# Designing a minibinder against a PadR family regulator

The target was a PadR family transcriptional regulator from Negativibacillus massiliensis.

Target sequence: MNTQFKKGALELCVLSQLKNADKYGYELTETISQEMELATGTLYLILKRLKDEDYVDVYSVESEGRPARKYYHLTQKGLEYQQTLCKEWKDFTAAVDRLIW

Starting minibinder sequence: ESEAEEVVRLMLEKLGEKADKKEIKEYIFTILDNVVFPEDEEEFAKAVAKQFAQLRKYLKKNYPDVSDEDIDEIKSALLKLIESLRQ

Co-folded model of the target and the binder:
Amino acid sequence: MNTQFKKGALELCVLSQLKNADKYGYELTETISQEMELATGTLYLILKRLKDEDYVDVYSVESEGRPARKYYHLTQKGLEYQQTLCKEWKDFTAAVDRLIW
Amino acid sequence: ESEAEEVVRLMLEKLGEKADKKEIKEYIFTILDNVVFPEDEEEFAKAVAKQFAQLRKYLKKNYPDVSDEDIDEIKSALLKLIESLRQ
Repeated sequence: MNTQFKKGALELCVLSQLKNADKYGYELTETISQEMELATGTLYLILKRLKDEDYVDVYSVESEGRPARKYYHLTQKGLEYQQTLCKEWKDFTAAVDRLIW
Repeated sequence: ESEAEEVVRLMLEKLGEKADKKEIKEYIFTILDNVVFPEDEEEFAKAVAKQFAQLRKYLKKNYPDVSDEDIDEIKSALLKLIESLRQ
């Protein structure tokens, strides 16, 4: 799959997973990797961008004997962005389907 | 295969049959979540040092037969991964 095409889709996937529940990096990796290849660098690039744009917040949960678990939380701004991207994806895939089938 | 999977594979090789892949992978990603966001170099260095101290303690407690040389190899591989994610 083309790298830029995959990256745009992966951002929507990350946002959509966080819409369902707050998650940490392992959960995002495991869930998304079941459906498509996901490079670790790609995931963290996406998460950094989402955090920098205030689409995602990060908070810590302490664990005994292990590093603190960092959860990603979809903000209200992030939810609105997810909804916009989801509509754009729906329109895009419908257009592509009309042309290739 | 991601670079994180390379570190997982190295750790499973060094830690032996008692190592659980899911537990190891989860630990690695938890470290990554703690170290990839600090933008300040001093805060980054402190976060990595803290995570590596916790990792050594975890390995000695749960895998007492692991050598210092194997721990150093694991830390080296993990540091390469961490640094690649900051670029």

Every structure and outcome here reflects a computed prediction, not a laboratory measurement.

## Helix 2 and its flanking contacts

Introducing L32R, D33H, Q54Y and L85D was predicted to lower binding sharply. In the starting binder, D33 on helix 2 hydrogen-bonded to the target's Y44, Y72 and G25 backbone, while binder L32 and L85 also rested against Y44. The mutant could not be placed reliably on the target. Surrounding that tyrosine with new charges while removing its aspartate partner was a plausible cause, and the starting design was kept.

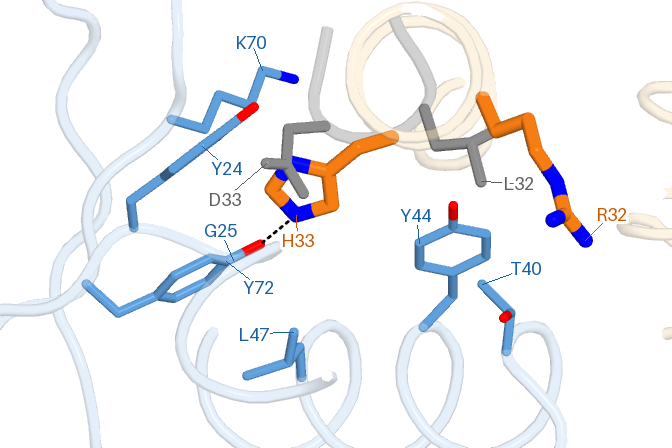
D33H and L32R near target G25, Y44 and Y72, with old side chains in gray, new ones in orange and target residues in blue. In every panel, a dashed line is a polar contact in that particular model; the text follows the consensus of the predictions, so the two can differ.

What L32F, V36N, F37W and L85R did, basically, was greatly reduce predicted binding. Binder L32, V36 and L85 had all touched target Y44, and F37, in the loop after helix 2, had lain against target L47, K48, K51 and Y72. No dependable arrangement emerged, perhaps because this largely nonpolar patch could not accommodate the added bulk and polarity. The edits were dropped.

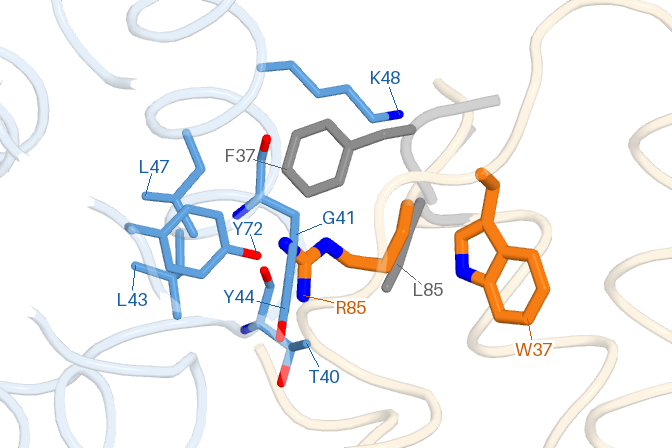
L85R and F37W, overlaid on the earlier design's pose, near target T40, Y44, L47 and K48.

Predicted affinity after E26I and T30D, both on helix 2: improved. I26 kept contact with target Y26 but gave up the glutamate's hydrogen bond to target Y24 and salt bridge to R69. D30 stayed against target P67 and formed salt bridges with R66 and R69, while binder Q54 gained a hydrogen bond to the R66 backbone. A carboxylate between two arginines probably repaid the lost contacts. This mutant became the best design so far.

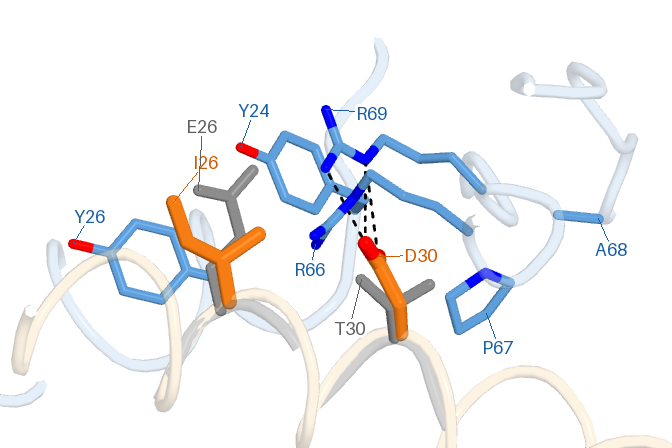
T30D and E26I beside target Y24, Y26, R66 and R69.

Following Y58F and Q87E, the binder was expected to bind about as tightly as the best design so far. Y58 on helix 3 had only grazed target G65 and R66, and F58 grazed just G65. The binder's terminal residue 87 made no lasting contact in either form. Such peripheral positions apparently mattered little, and neither edit was kept.

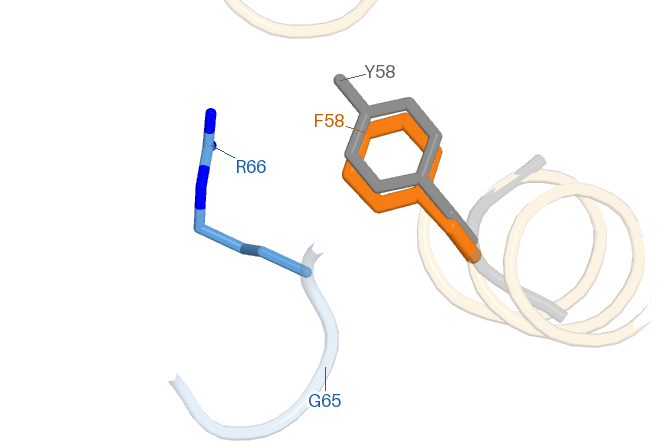
Y58F near target G65 and R66.

Introducing F29H and L85E lowered predicted binding severely. F29 on helix 2 had nestled among target G25, Y26, T29, T40 and Y44; histidine hydrogen-bonded to Y44 but lay closely against only Y26 and T29. On helix 4, E85 traded the leucine's contact with target Y44 for a hydrogen bond to the G41 backbone. The new polar bonds seemed poor compensation for the lost nonpolar contact, and both edits were discarded.

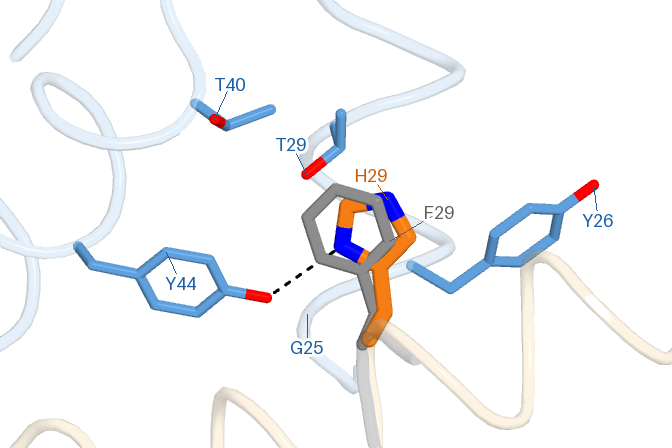
F29H among target G25, Y26, T29, T40 and Y44.

What L32F and V36Q did was cut modelled binding heavily. Both original side chains had leaned on target Y44, and the mutant had no trustworthy placement. A rigid ring at binder position 32 may have crowded the tyrosine, or an amide at 36 may have covered it poorly. Neither edit was carried forward.

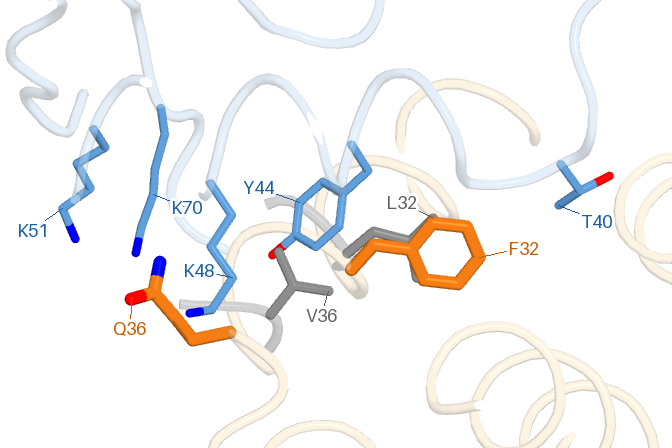
V36Q and L32F near target T40, Y44 and K48.

Predicted affinity after E3D, D30K, D33Y and E39L: greatly reduced. Binder E3 had been marginal, and E39 had sat near the like-charged target D52. The likelier trouble lay on helix 2, where lysine reversed the charge facing target R66 and R69, and tyrosine replaced the compact, hydrogen-bonding D33. The mutant could not be positioned with confidence and was set aside.

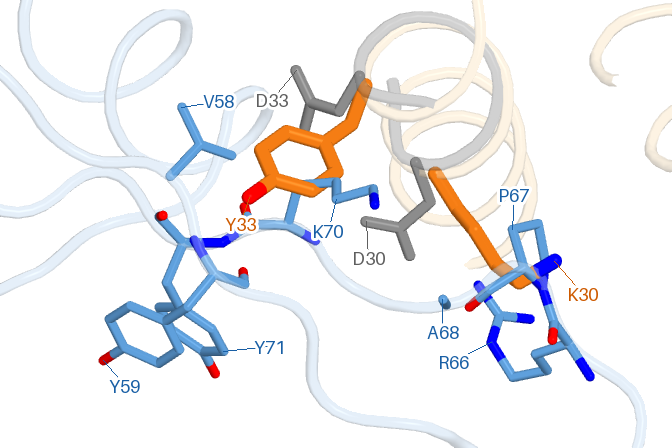
D33Y and D30K, overlaid on the earlier design's pose, near target R66, P67 and K70.

Following N34L and Q51M, the binder was predicted to bind far less tightly. N34 on helix 2 had hydrogen-bonded to the backbone of target A68. Leucine touched target P67, A68 and K70, but its side chain could not make that bond. On helix 3, M51 lost a faint contact with target P67, and Q54 lost its bond to the target's R66 backbone. This target loop appeared to favor polar partners for its backbone, and the edits were dropped.

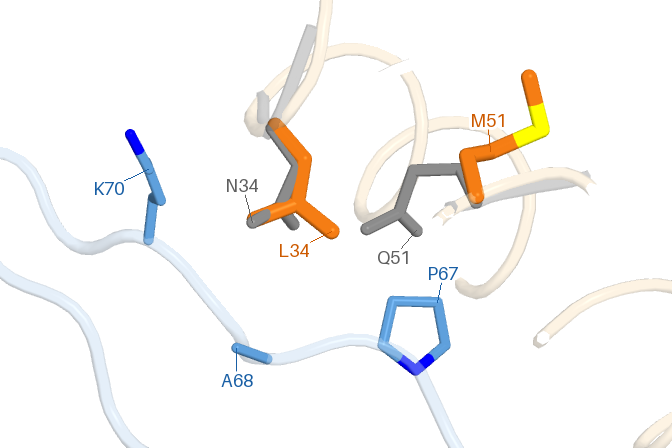
N34L and Q51M beside target P67, A68 and K70.

Introducing K22F, F29R, D33S and F37G was computed to weaken binding drastically. Binder K22 had touched target Y26. The other edits removed two aromatic rings from the interface, along with the carboxylate that bonded to target G25, Y44 and Y72. With so much changed and no reliable bound structure, no single edit could be blamed. None was retained.

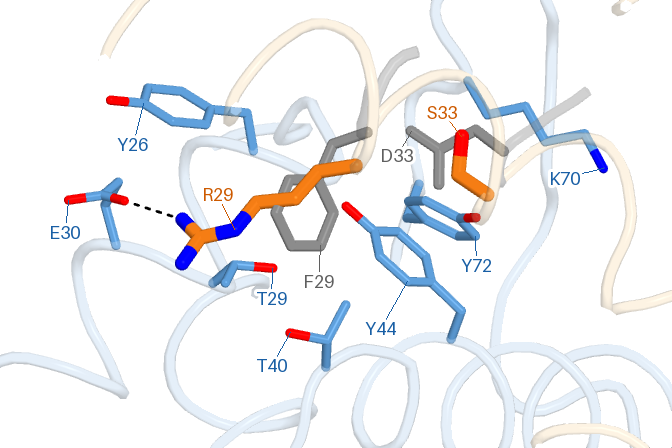
F29R and D33S near target Y26, T29, Y44 and Y72.

What F29Y and Q54E did, basically, was leave predicted binding as it was. Binder Y29 kept the ring's contacts with target G25, Y26, T29 and Y44 and hydrogen-bonded to T40, while binder E54 lost the bond to the target's R66 backbone. Preserving the six-membered ring probably preserved the fit, although a gain and a loss could have cancelled. The best design so far stood.

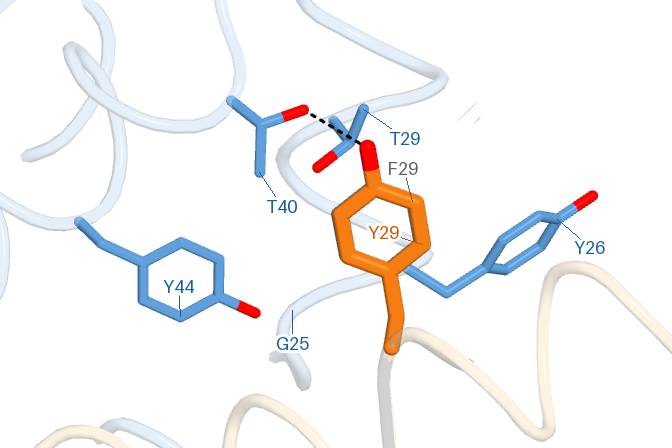
F29Y among target G25, Y26, T29, T40 and Y44.

Predicted affinity after I26E, I31V, Q51E and L55M: essentially unchanged. The restored binder E26 regained its bonds to target Y24 and R69, and V31 settled against target P67, although binder Y27 lost contact with target R66. The two helix 3 edits made little or no contact. Reversing E26I at no apparent cost suggested that T30D had driven the earlier gain, though the accompanying edits left this uncertain. The mutant was not adopted.

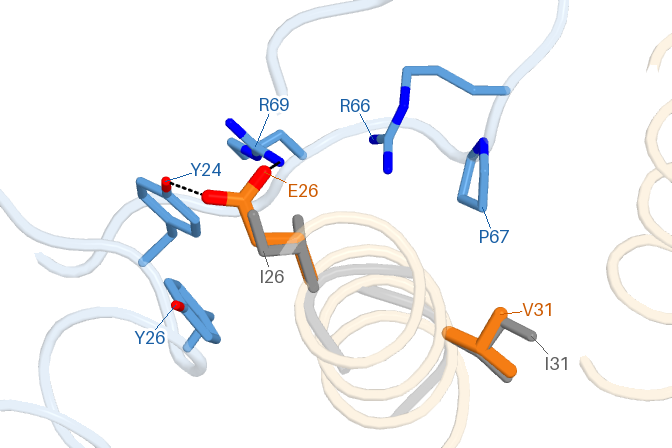
I26E and I31V near target Y24, Y26, P67 and R69.

## The loop after helix 2 and the neighboring helices

Following F37L, P38I, E39D and L85A, the binder was predicted to bind more tightly. In its loop, L37 kept contact with target L47 and K48 but not K51 or Y72, and I38 had no steady partner. D39 gained a salt bridge to target K48 while remaining near D52. On helix 4, the small A85 only brushed the target, and L81 came against target T40. The salt bridge may have helped, but no edit was tested alone. All four entered the best design so far.

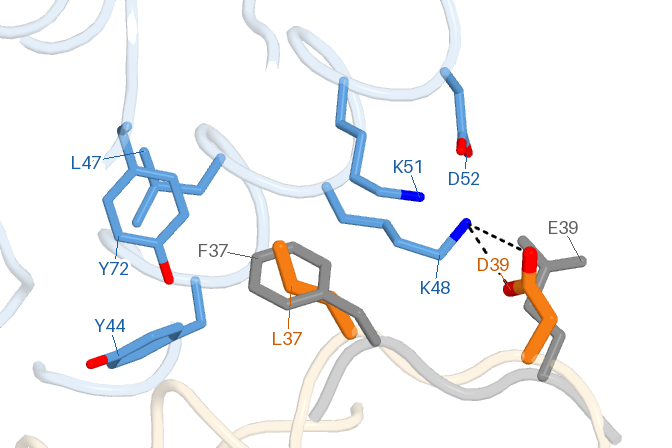
F37L and E39D beside target L47, K48, K51 and D52.

Introducing E23R, F29Y, D33L and S84T lowered predicted binding steeply. Binder E23 and S84 had scarcely reached the target, and F29Y had been tolerated earlier. Suspicion therefore fell on D33L, since leucine, though similar in shape to aspartate, could not replace its hydrogen bonds to target G25, Y44 and Y72. The mutant found no convincing placement and was discarded.

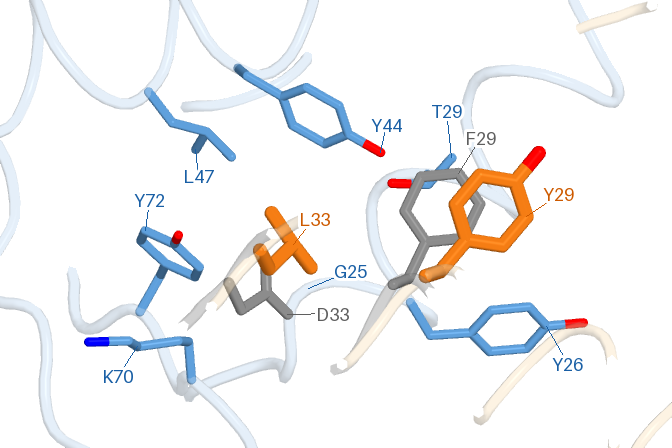
D33L and F29Y near target G25, Y26, Y44 and Y72.

What Y27W, F29N, N34D and Q51R did was reduce predicted binding. On helix 2, W27 lost contact with target R66, N29 exchanged part of the ring's nonpolar contact for hydrogen bonds, and D34 swapped the bond to target A68 for a salt bridge with K70. Binder R51 reached the A68 backbone instead, but binder D30 lost its salt bridge to target R66. The new polar contacts apparently did not cover the losses, and the edits were not kept.

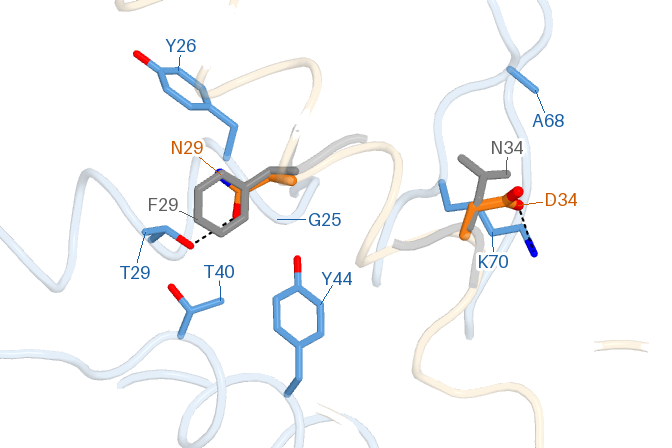
F29N and N34D near target T29, Y44, A68 and K70.

Predicted affinity after D33W and Q54W: much reduced. Binder D33 had bonded to target G25, Y44 and Y72, and Q54 to the target's R66 backbone. The bulky indoles probably could not reproduce those interactions, although the modelled complex was too uncertain to show new contacts. Both edits were dropped.

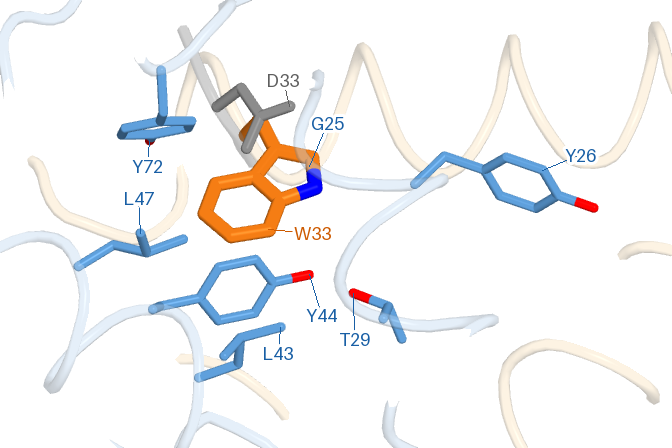
D33W near target G25, Y44, L47 and Y72.

Following D33E and A85I, the binder was expected to bind far less tightly. E33 kept the charge and the hydrogen bonds to target Y44 and Y72, but lost the bond to the G25 backbone. Binder F29 also lost contact with target G25 and Y44, while I85 filled space against target T40, G41 and Y44. One extra methylene at position 33 may have upset the seating of helix 2, though the isoleucine could have contributed. Neither edit was retained.

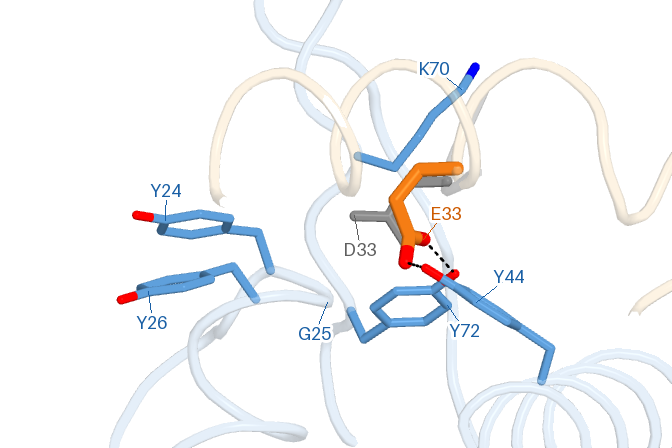
D33E beside target G25, Y44, K70 and Y72.

## The edges of the interface

Introducing E5G, I24V, I26Q and E42K left predicted binding about the same. Binder positions 5, 24 and 42 had no persistent target contact before or after. Q26 stayed against target Y26 and added a hydrogen bond to Y24, while binder Q54 lost its hold on target R66. These small changes may have balanced, and the best design so far stayed in place.

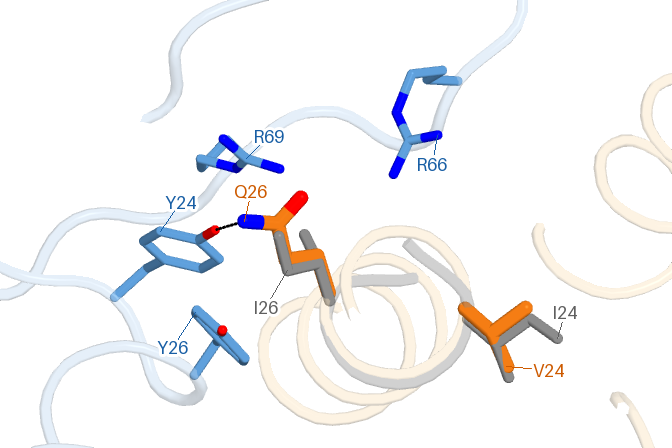
I26Q and I24V with target Y24, Y26, R66 and R69.

What I26E, L37F, D39E and S76A did, basically, was leave modelled binding where it stood. Binder E26 recovered its bonds to target Y24 and R69, F37 reached target Y44 and Y72, and E39 kept the salt bridge to target K48. However, binder D30 lost its bridge to target R66; position 76 made no steady contact. Positions 26, 37 and 39 thus seemed to accept either residue, and the edits were not adopted.

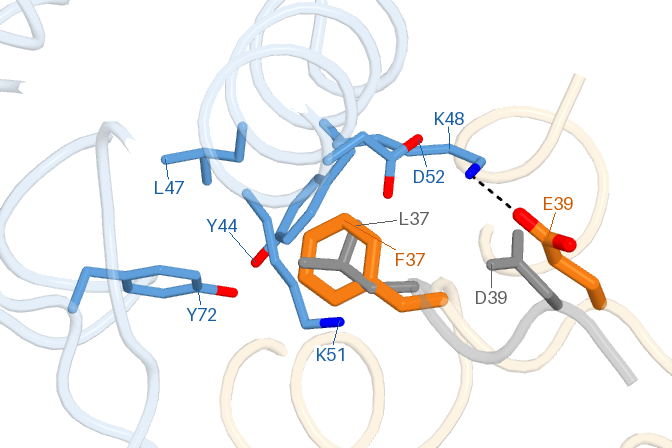
L37F and D39E near target Y44, K48, D52 and Y72.

## The whole interface

The best design overall carried E26I, T30D, F37L, P38I, E39D and L85A. It was predicted to bind far better than the starting design, with a confidently modelled interface.

Final sequence: ESEAEEVVRLMLEKLGEKADKKEIKIYIFDILDNVVLIDDEEEFAKAVAKQFAQLRKYLKKNYPDVSDEDIDEIKSALLKLIESARQ

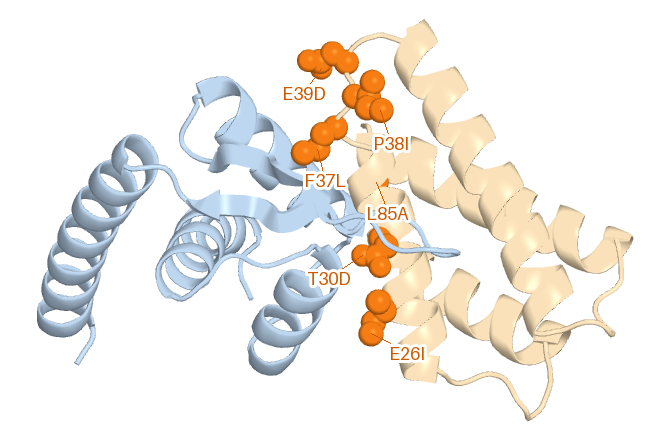
The final complex, with the target in pale blue, the binder in pale orange and side chains that differ from the start as orange spheres.

The predictions favored an interface carried by binder helix 2, with aspartate at 33 bonding to target Y44, Y72 and the G25 backbone. Every mutant that replaced it, even with glutamate, fared far worse, although each carried other edits. Around it, they favored phenylalanine or tyrosine at binder position 29, the aliphatic L32 and V36 against target Y44, and asparagine at 34 for the backbone of target A68.

Farther out, the favored designs met the target's positive charges with acids: aspartate at binder position 30 for R66 and R69, and aspartate or glutamate at 39 for K48. Binder position 37 accepted leucine or phenylalanine, 26 accepted isoleucine, glutamate or glutamine, and alanine sufficed at 85.

Since the edits came in groups, the warnings were also inferences. The predictions argued against charge or extra bulk at binder position 32, polar residues at 36, charge at 85, a positive residue at 30 and loss of the six-membered ring at 29. Above all, they favored preserving the close fit around target Y44 over adding hydrogen bonds at its expense.